The target is a tellurite resistance protein from Gammaproteobacteria.

Target sequence: MGNTIYSFDWVLMFLEAKTIPGLIANMQRCTKPGGYNLIVAAMDTADYPCTVGFPFAFKEGELRRYYEGWEMVKYNEDVGELHRTDANGNRIKLRFATMLARKK

Starting minibinder sequence: SKGEEIELIVRPGTDDEDFLYDAFYQALRLLLQVPELNVKRVKLVIEGVKSKKKKRKVRRAFRRAAKKLGLKVV

In silico complex, binder last:
Amino acid sequence: MGNTIYSFDWVLMFLEAKTIPGLIANMQRCTKPGGYNLIVAAMDTADYPCTVGFPFAFKEGELRRYYEGWEMVKYNEDVGELHRTDANGNRIKLRFATMLARKK
Amino acid sequence: SKGEEIELIVRPGTDDEDFLYDAFYQALRLLLQVPELNVKRVKLVIEGVKSKKKKRKVRRAFRRAAKKLGLKVV
């Protein structure tokens, strides 16, 4: 009982890019073996450039590389939507790095 | 039953309740896709937020998402 999952959804996109590696390293260090990290964050990719101006967005494959050596329970970089709309009223589409990883 | 209590520790970067709801929904839905976790009850721990008003928004969004997915909030 008591599986603890660290989730930093949406926090990463609002932080300065230079702070991200240290934050992820701290999340990983604070997780006990068998524990999980859960991250959902916007990406900036060639096919879906991030035009929203977030201080940080993952590049293709970047989140997966941070968790090399972990058990990758779920992972995708599928297209998703923001609740924000463009000038034509269409929802803004980005890829999202979505991950549930277990520490060995 | 082996119903598990999962503690989700979050540092929200926004107080937009609709965005928070969608994010919590996706996170909890992802957890439900992992049968070995057997998620039944969820507990939210909010870090990095001083504002009671922001905390209320975050908790409200979390409860909405948990309820939608049939999860009990502890």

All structures and effects on binding described here are computed, not measured.

Design 1. With E5H and I9N in place, the binder is predicted to match its parent, the starting sequence. Both sites lie in its first strand. H5 grazes the target, as E5 does. N9 loses the isoleucine's packing against target T4 and Y6 and bonds through its backbone to F8 instead of I5 and S7. The parent is kept.

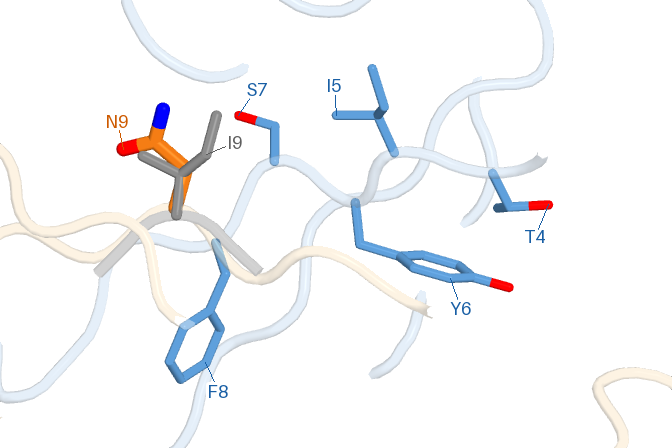
I9N near target T4 to F8, with the old side chain gray, the new one orange and target residues blue. Each close-up shows one of several predicted models, with close polar atoms joined by dashes; only those that persist from model to model count as bonds in the text.

Design 2. Carrying A27G and V34T, the binder forms a modelled interaction about as strong as the parent's. Glycine in the first helix loosens contact with target L38, while loop residue 34 trades target V73 and K74 for L100. New contacts from binder L30 and Q33 may compensate. Neither substitution is retained.

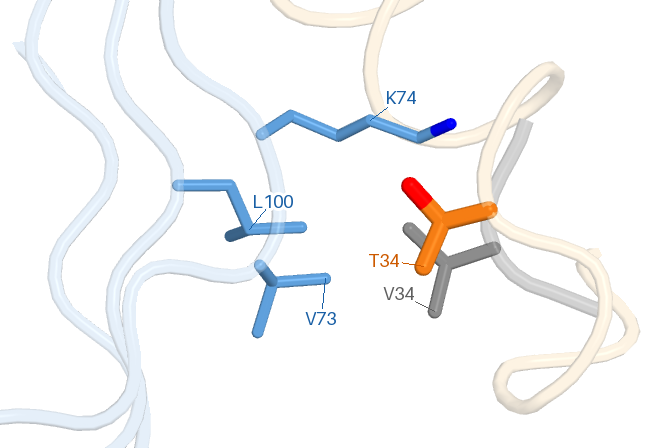
V34T with target V73, K74 and L100.

Design 3. The model suggests that E4Y and L30Q lower affinity, so the parent stays. Y4 adds a loop contact with target N3. In the first helix, L30 rests against target K74, T98 and L100, whereas Q30 keeps only T98 and hydrogen-bonds to N76. A polar amide may be a poor replacement for leucine on this patch.

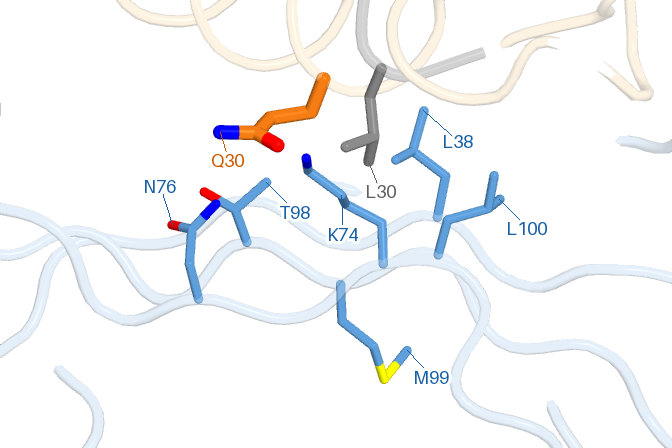
L30Q with target K74, N76, T98 and L100.

Design 4. Introducing L8D and F19M weakens predicted binding, and both are dropped. Helix residue M19 reaches target F14, F54 and R84, engaging more fully than the phenylalanine. In the strand, D8 gives up leucine's contact with target I5 and hydrogen-bonds to S7, but lies near D9. Repulsion between the aspartates plausibly outweighs any gain.

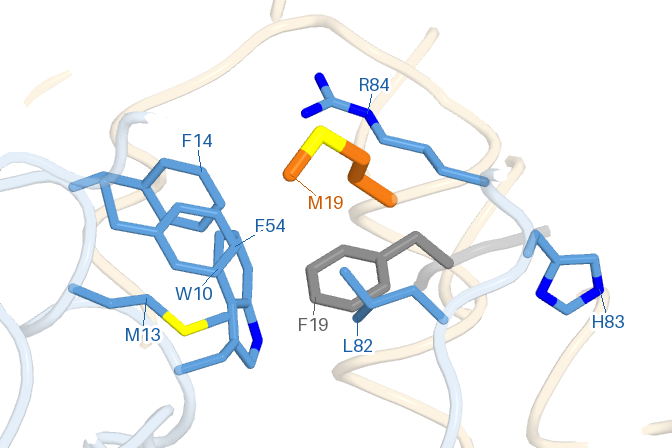
F19M with target F14, F54 and R84.

Design 5. The E5Y, I6L variant is predicted to engage the target about as strongly as the parent. Y5 gains a hydrogen bond and packing with target N3, and residue 6 shifts from N3 and I5 to T4 and Y6. These strand contacts bring no net benefit, and the parent stands.

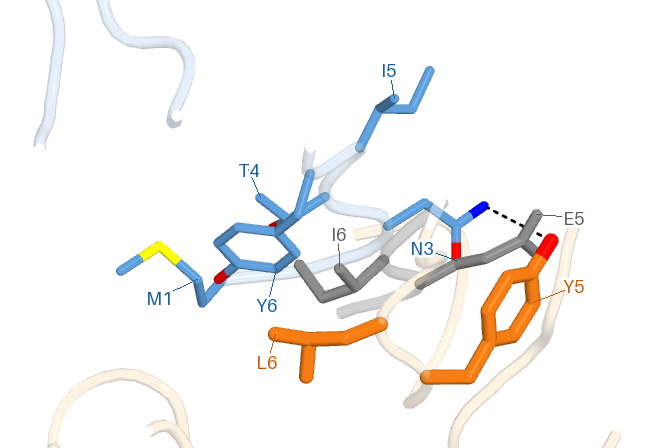
E5Y and I6L with target N3, T4, I5 and Y6.

Design 6. The I9A and F24M substitutions are neutral for predicted affinity and are not kept. A9 loses side-chain contact with target T4 and Y6 but preserves the backbone bonds to I5 and S7. Helix residue M24 only brushes target W10. Together with I9N, this suggests that backbone pairing matters more than the side chain at position 9.

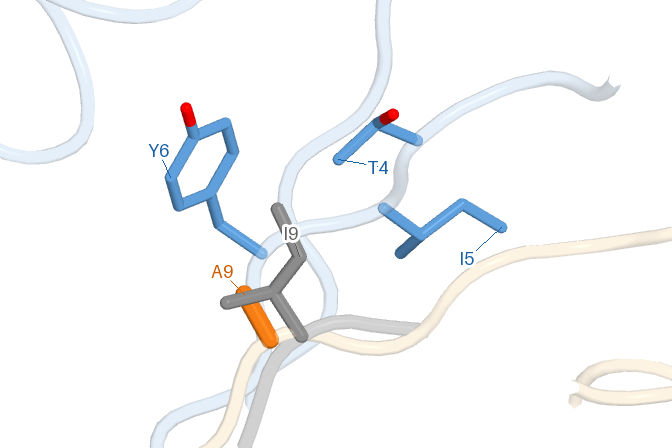
I9A with target T4, I5 and Y6.

Design 7. With E7S and L20W in place, the binder underperforms the parent in the model and is set aside. E7 pairs its backbone with target N3 and I5 and hydrogen-bonds to T4, whereas S7 of the binder pairs with Y6 instead. W20 makes fuller contact with target W10 than leucine does, so the altered strand pairing is one possible cause.

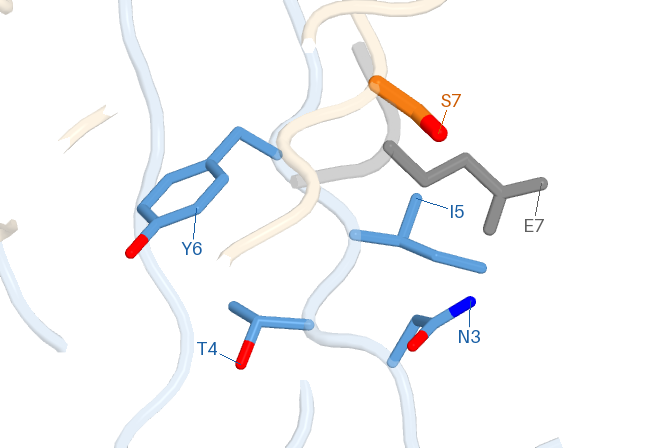
E7S with target N3, T4, I5 and Y6.

Design 8. Carrying L31F and E36K, the binder forms a weaker predicted interaction, and the parent remains. In the helix, F31 exchanges target I5 for L38 and keeps L100, while binder A27 loses L38, perhaps crowded out by the ring. The charge reversal in the loop merely swaps one like-charged neighbor, target E71, for another, R102.

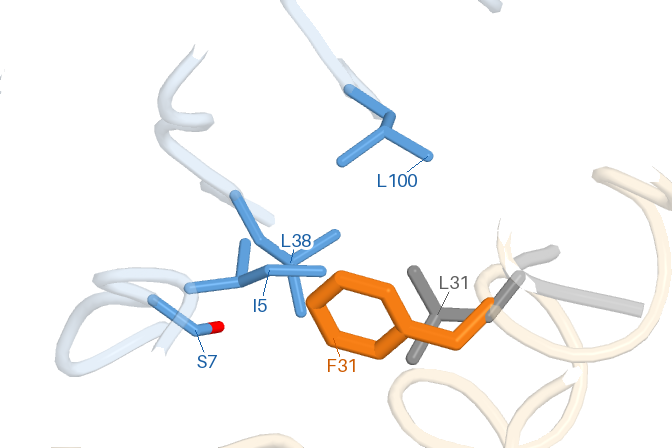
L31F with target I5, L38 and L100.

Design 9. The model suggests that A23V and L37H leave affinity lower than before. Helix residue V23 adds target V40 to the existing W10 contact. Loop residue H37 keeps target Y36 and gains packing and a hydrogen bond with Y6. These gains do not explain the decline, and both substitutions are discarded.

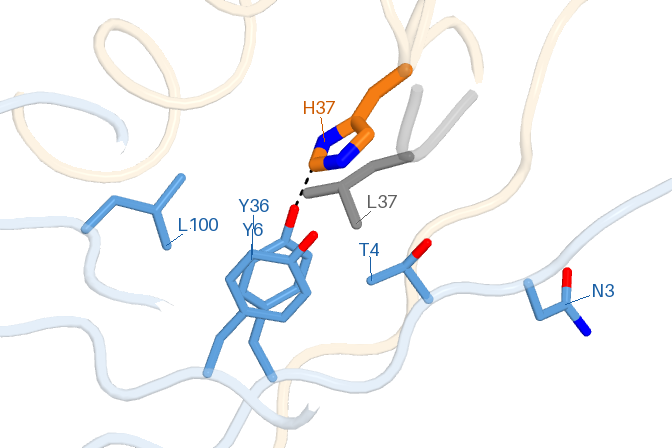
L37H with target Y6 and Y36.

Design 10. Introducing F19L and A23M strengthens predicted binding. F19 only skims target W10, L82 and H83, whereas L19 settles against M13, F14 and F54. A23 contacts target W10, while the longer M23 reaches M13, V40 and F96. Both helix side chains appear to fill a hydrophobic surface better, although their contributions cannot be separated. This design becomes the parent.

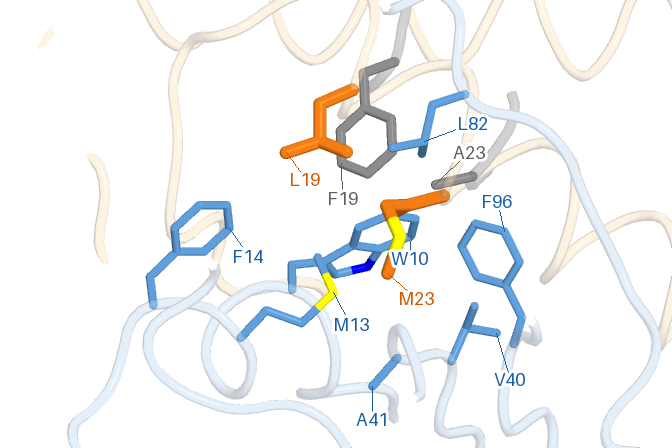
F19L and A23M with target W10, M13, F14, V40 and F96.

Design 11. The F24Y, L37F variant is expected to engage the target about as strongly as its new parent. Y24 loses the phenylalanine's contact with target W10, while F37 lies against Y36 and L100, where leucine has little purchase. Loss and gain may cancel, and neither substitution is carried forward.

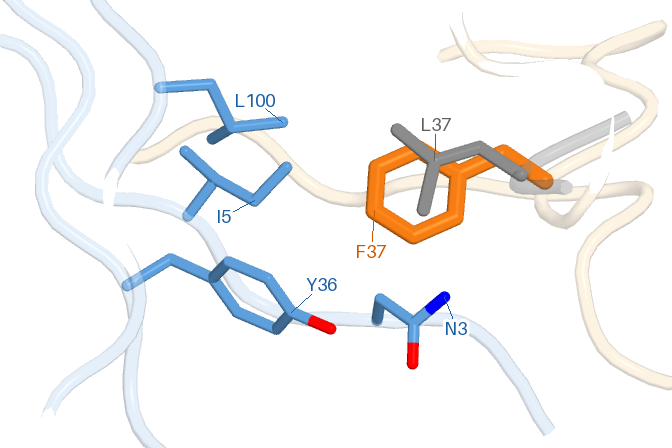
L37F with target Y36 and L100.

Design 12. The Q26W and V34Y substitutions sharply reduce predicted affinity and are rejected. Helix residue Q26 lies against target V40 and F96, but W26 holds no lasting contact, possibly because the indole does not fit. Y34 keeps target V73 and K74 and adds L100. Binder E5 and E7 also lose backbone bonds to target N3 and I5, suggesting a disturbance that extends to the strand.

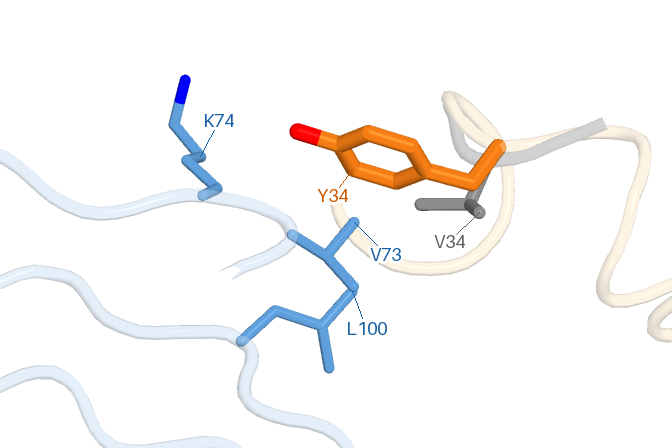
V34Y with target V73, K74 and L100, the old binder laid onto the new pose.

Design 13. With E7R and R11Y in place, the binder is predicted to underperform the parent, which is retained. R7 loses the backbone bonds to target N3 and I5 and the packing against T4. Loop residue 11 is marginal with either side chain. As with E7S, replacing the glutamate coincides with disrupted strand pairing, a likely source of the loss.

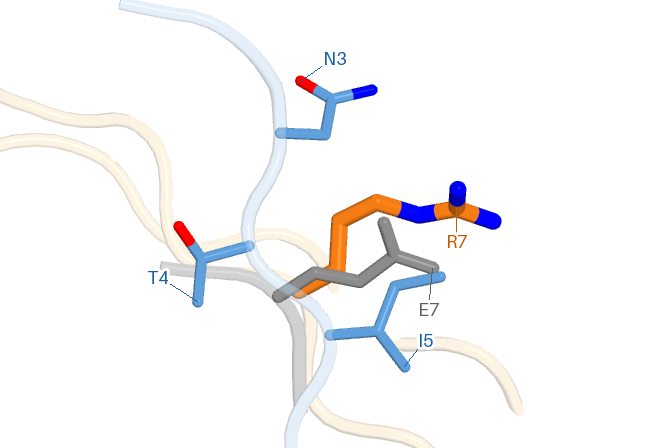
E7R with target N3, T4 and I5.

Design 14. Carrying V10T and P12R, the binder forms a stronger modelled interaction than the parent. Strand residue V10 makes nonpolar contact with target W10, and the similarly shaped threonine offers it a hydrogen bond. In the following loop, R12 lies along target W10 and V11, which proline hardly reaches. The strand also appears to slide, with binder E5 now pairing with target T4 instead of N3. Both substitutions pass into the new parent.

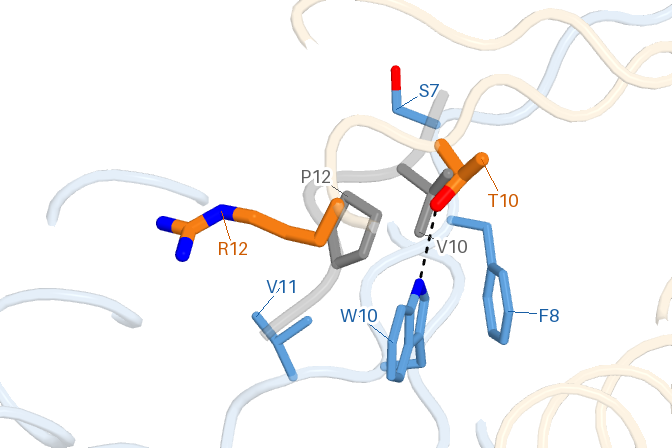
V10T and P12R with target F8, W10 and V11.

Design 15. The model suggests that I6V and the reversion R12P lower affinity, so the parent is unchanged. Strand residue 6 moves from target Y6 to I5. Proline forfeits the arginine's contacts with target W10 and V11, and binder T14 also loses W10. Reduced coverage of this tryptophan may account for the decline.

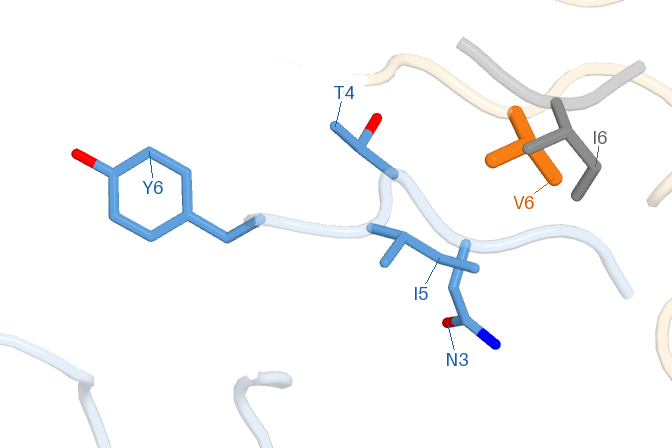
I6V with target I5 and Y6.

Design 16. Introducing K57R and K72E leaves predicted binding essentially as it is. Position 57, in the second helix, and position 72, in a loop, make no sustained contact with the target before or after, which probably explains why even a charge reversal is tolerated. Neither is adopted.

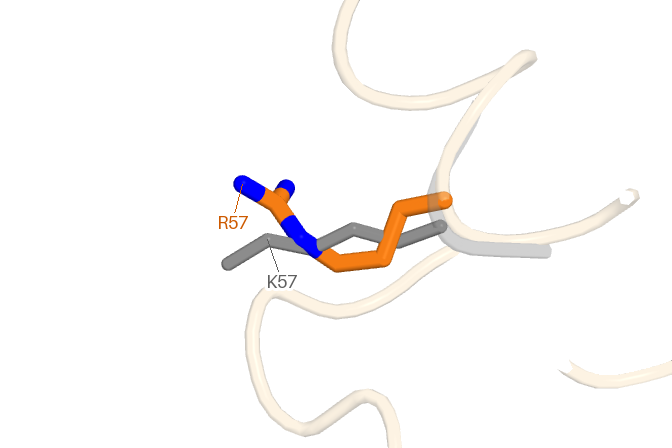
K57R, with no target residue close enough to be drawn.

Design 17. The K2N, L30F variant is predicted to engage the target less strongly, and the parent is kept. N2 just grazes target G2. F30 retains the leucine's contacts with target K74, T98, M99 and L100 and adds L38 and Y75. However, binder R29 loses its salt bridge to target D78, R11 its hydrogen bond to S7, and R12 its contact with W10. The larger ring may gain local contact at the expense of overall fit.

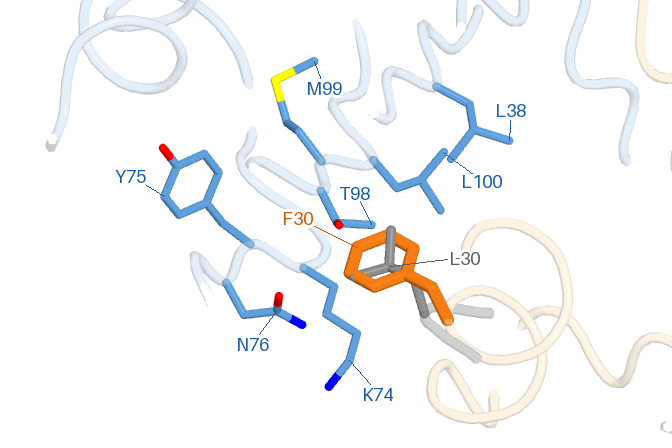
L30F with target L38, K74, Y75, T98, M99 and L100.

Design 18. The I6V and L20P substitutions enhance predicted affinity, and both are kept. V6 still rests against target Y6, and P20 against W10. The gains appear nearby, where binder L19 meets target F54, M23 reaches A41 and F24 contacts W10, although binder E5, R11 and Q26 each give up an interaction. Proline near the start of the helix may help seat it. Since I6V also appears in the less favorable design 15, its partner or context probably matters.

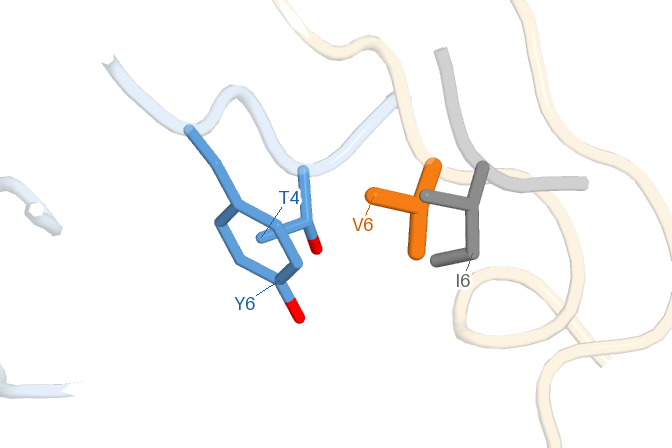
I6V with target T4 and Y6.

Design 18 is the best overall, with a confidently modelled interface and far stronger predicted binding than the start. It carries I6V, V10T, P12R, F19L, L20P and A23M.

Final sequence: SKGEEVELITRRGTDDEDLPYDMFYQALRLLLQVPELNVKRVKLVIEGVKSKKKKRKVRRAFRRAAKKLGLKVV

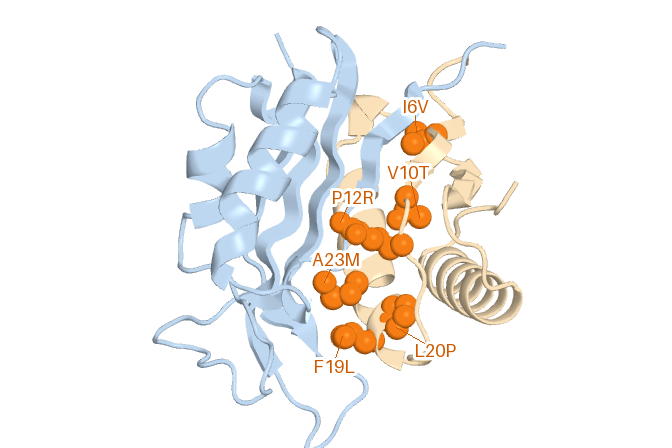
The final complex, with the target pale blue, the binder pale orange and side chains that differ from the start as orange spheres.

The predictions favor a binder that pairs a strand with the target's N-terminal strand and lays a helix across the adjacent hydrophobic surface. Binder E7 and I9 supply backbone bonds to target T4, Y6 and F8. Glutamate is preferred at 7 and leucine at 8, while position 9 tolerates smaller or polar residues. Target W10 is a focal point, suited by a hydrogen-bonding threonine at 10, a long arginine at 12 that also forms a salt bridge with target D9, and proline at 20 alongside F24.

On the helix, the predictions favor aliphatic side chains of the right reach: leucine at 19 against target F14 and F54, methionine at 23 against M13, V40 and F96, and leucine at 30 against K74 and T98 to L100. Binder D22 and R29 add polar links to target H83 and D78. Although these changes were only tested in pairs, the results argue against bulky aromatics at 26, 30 and 31, glutamine at 30, an acidic residue at 8 near target D9, and substitutions that unsettle the strand pairing.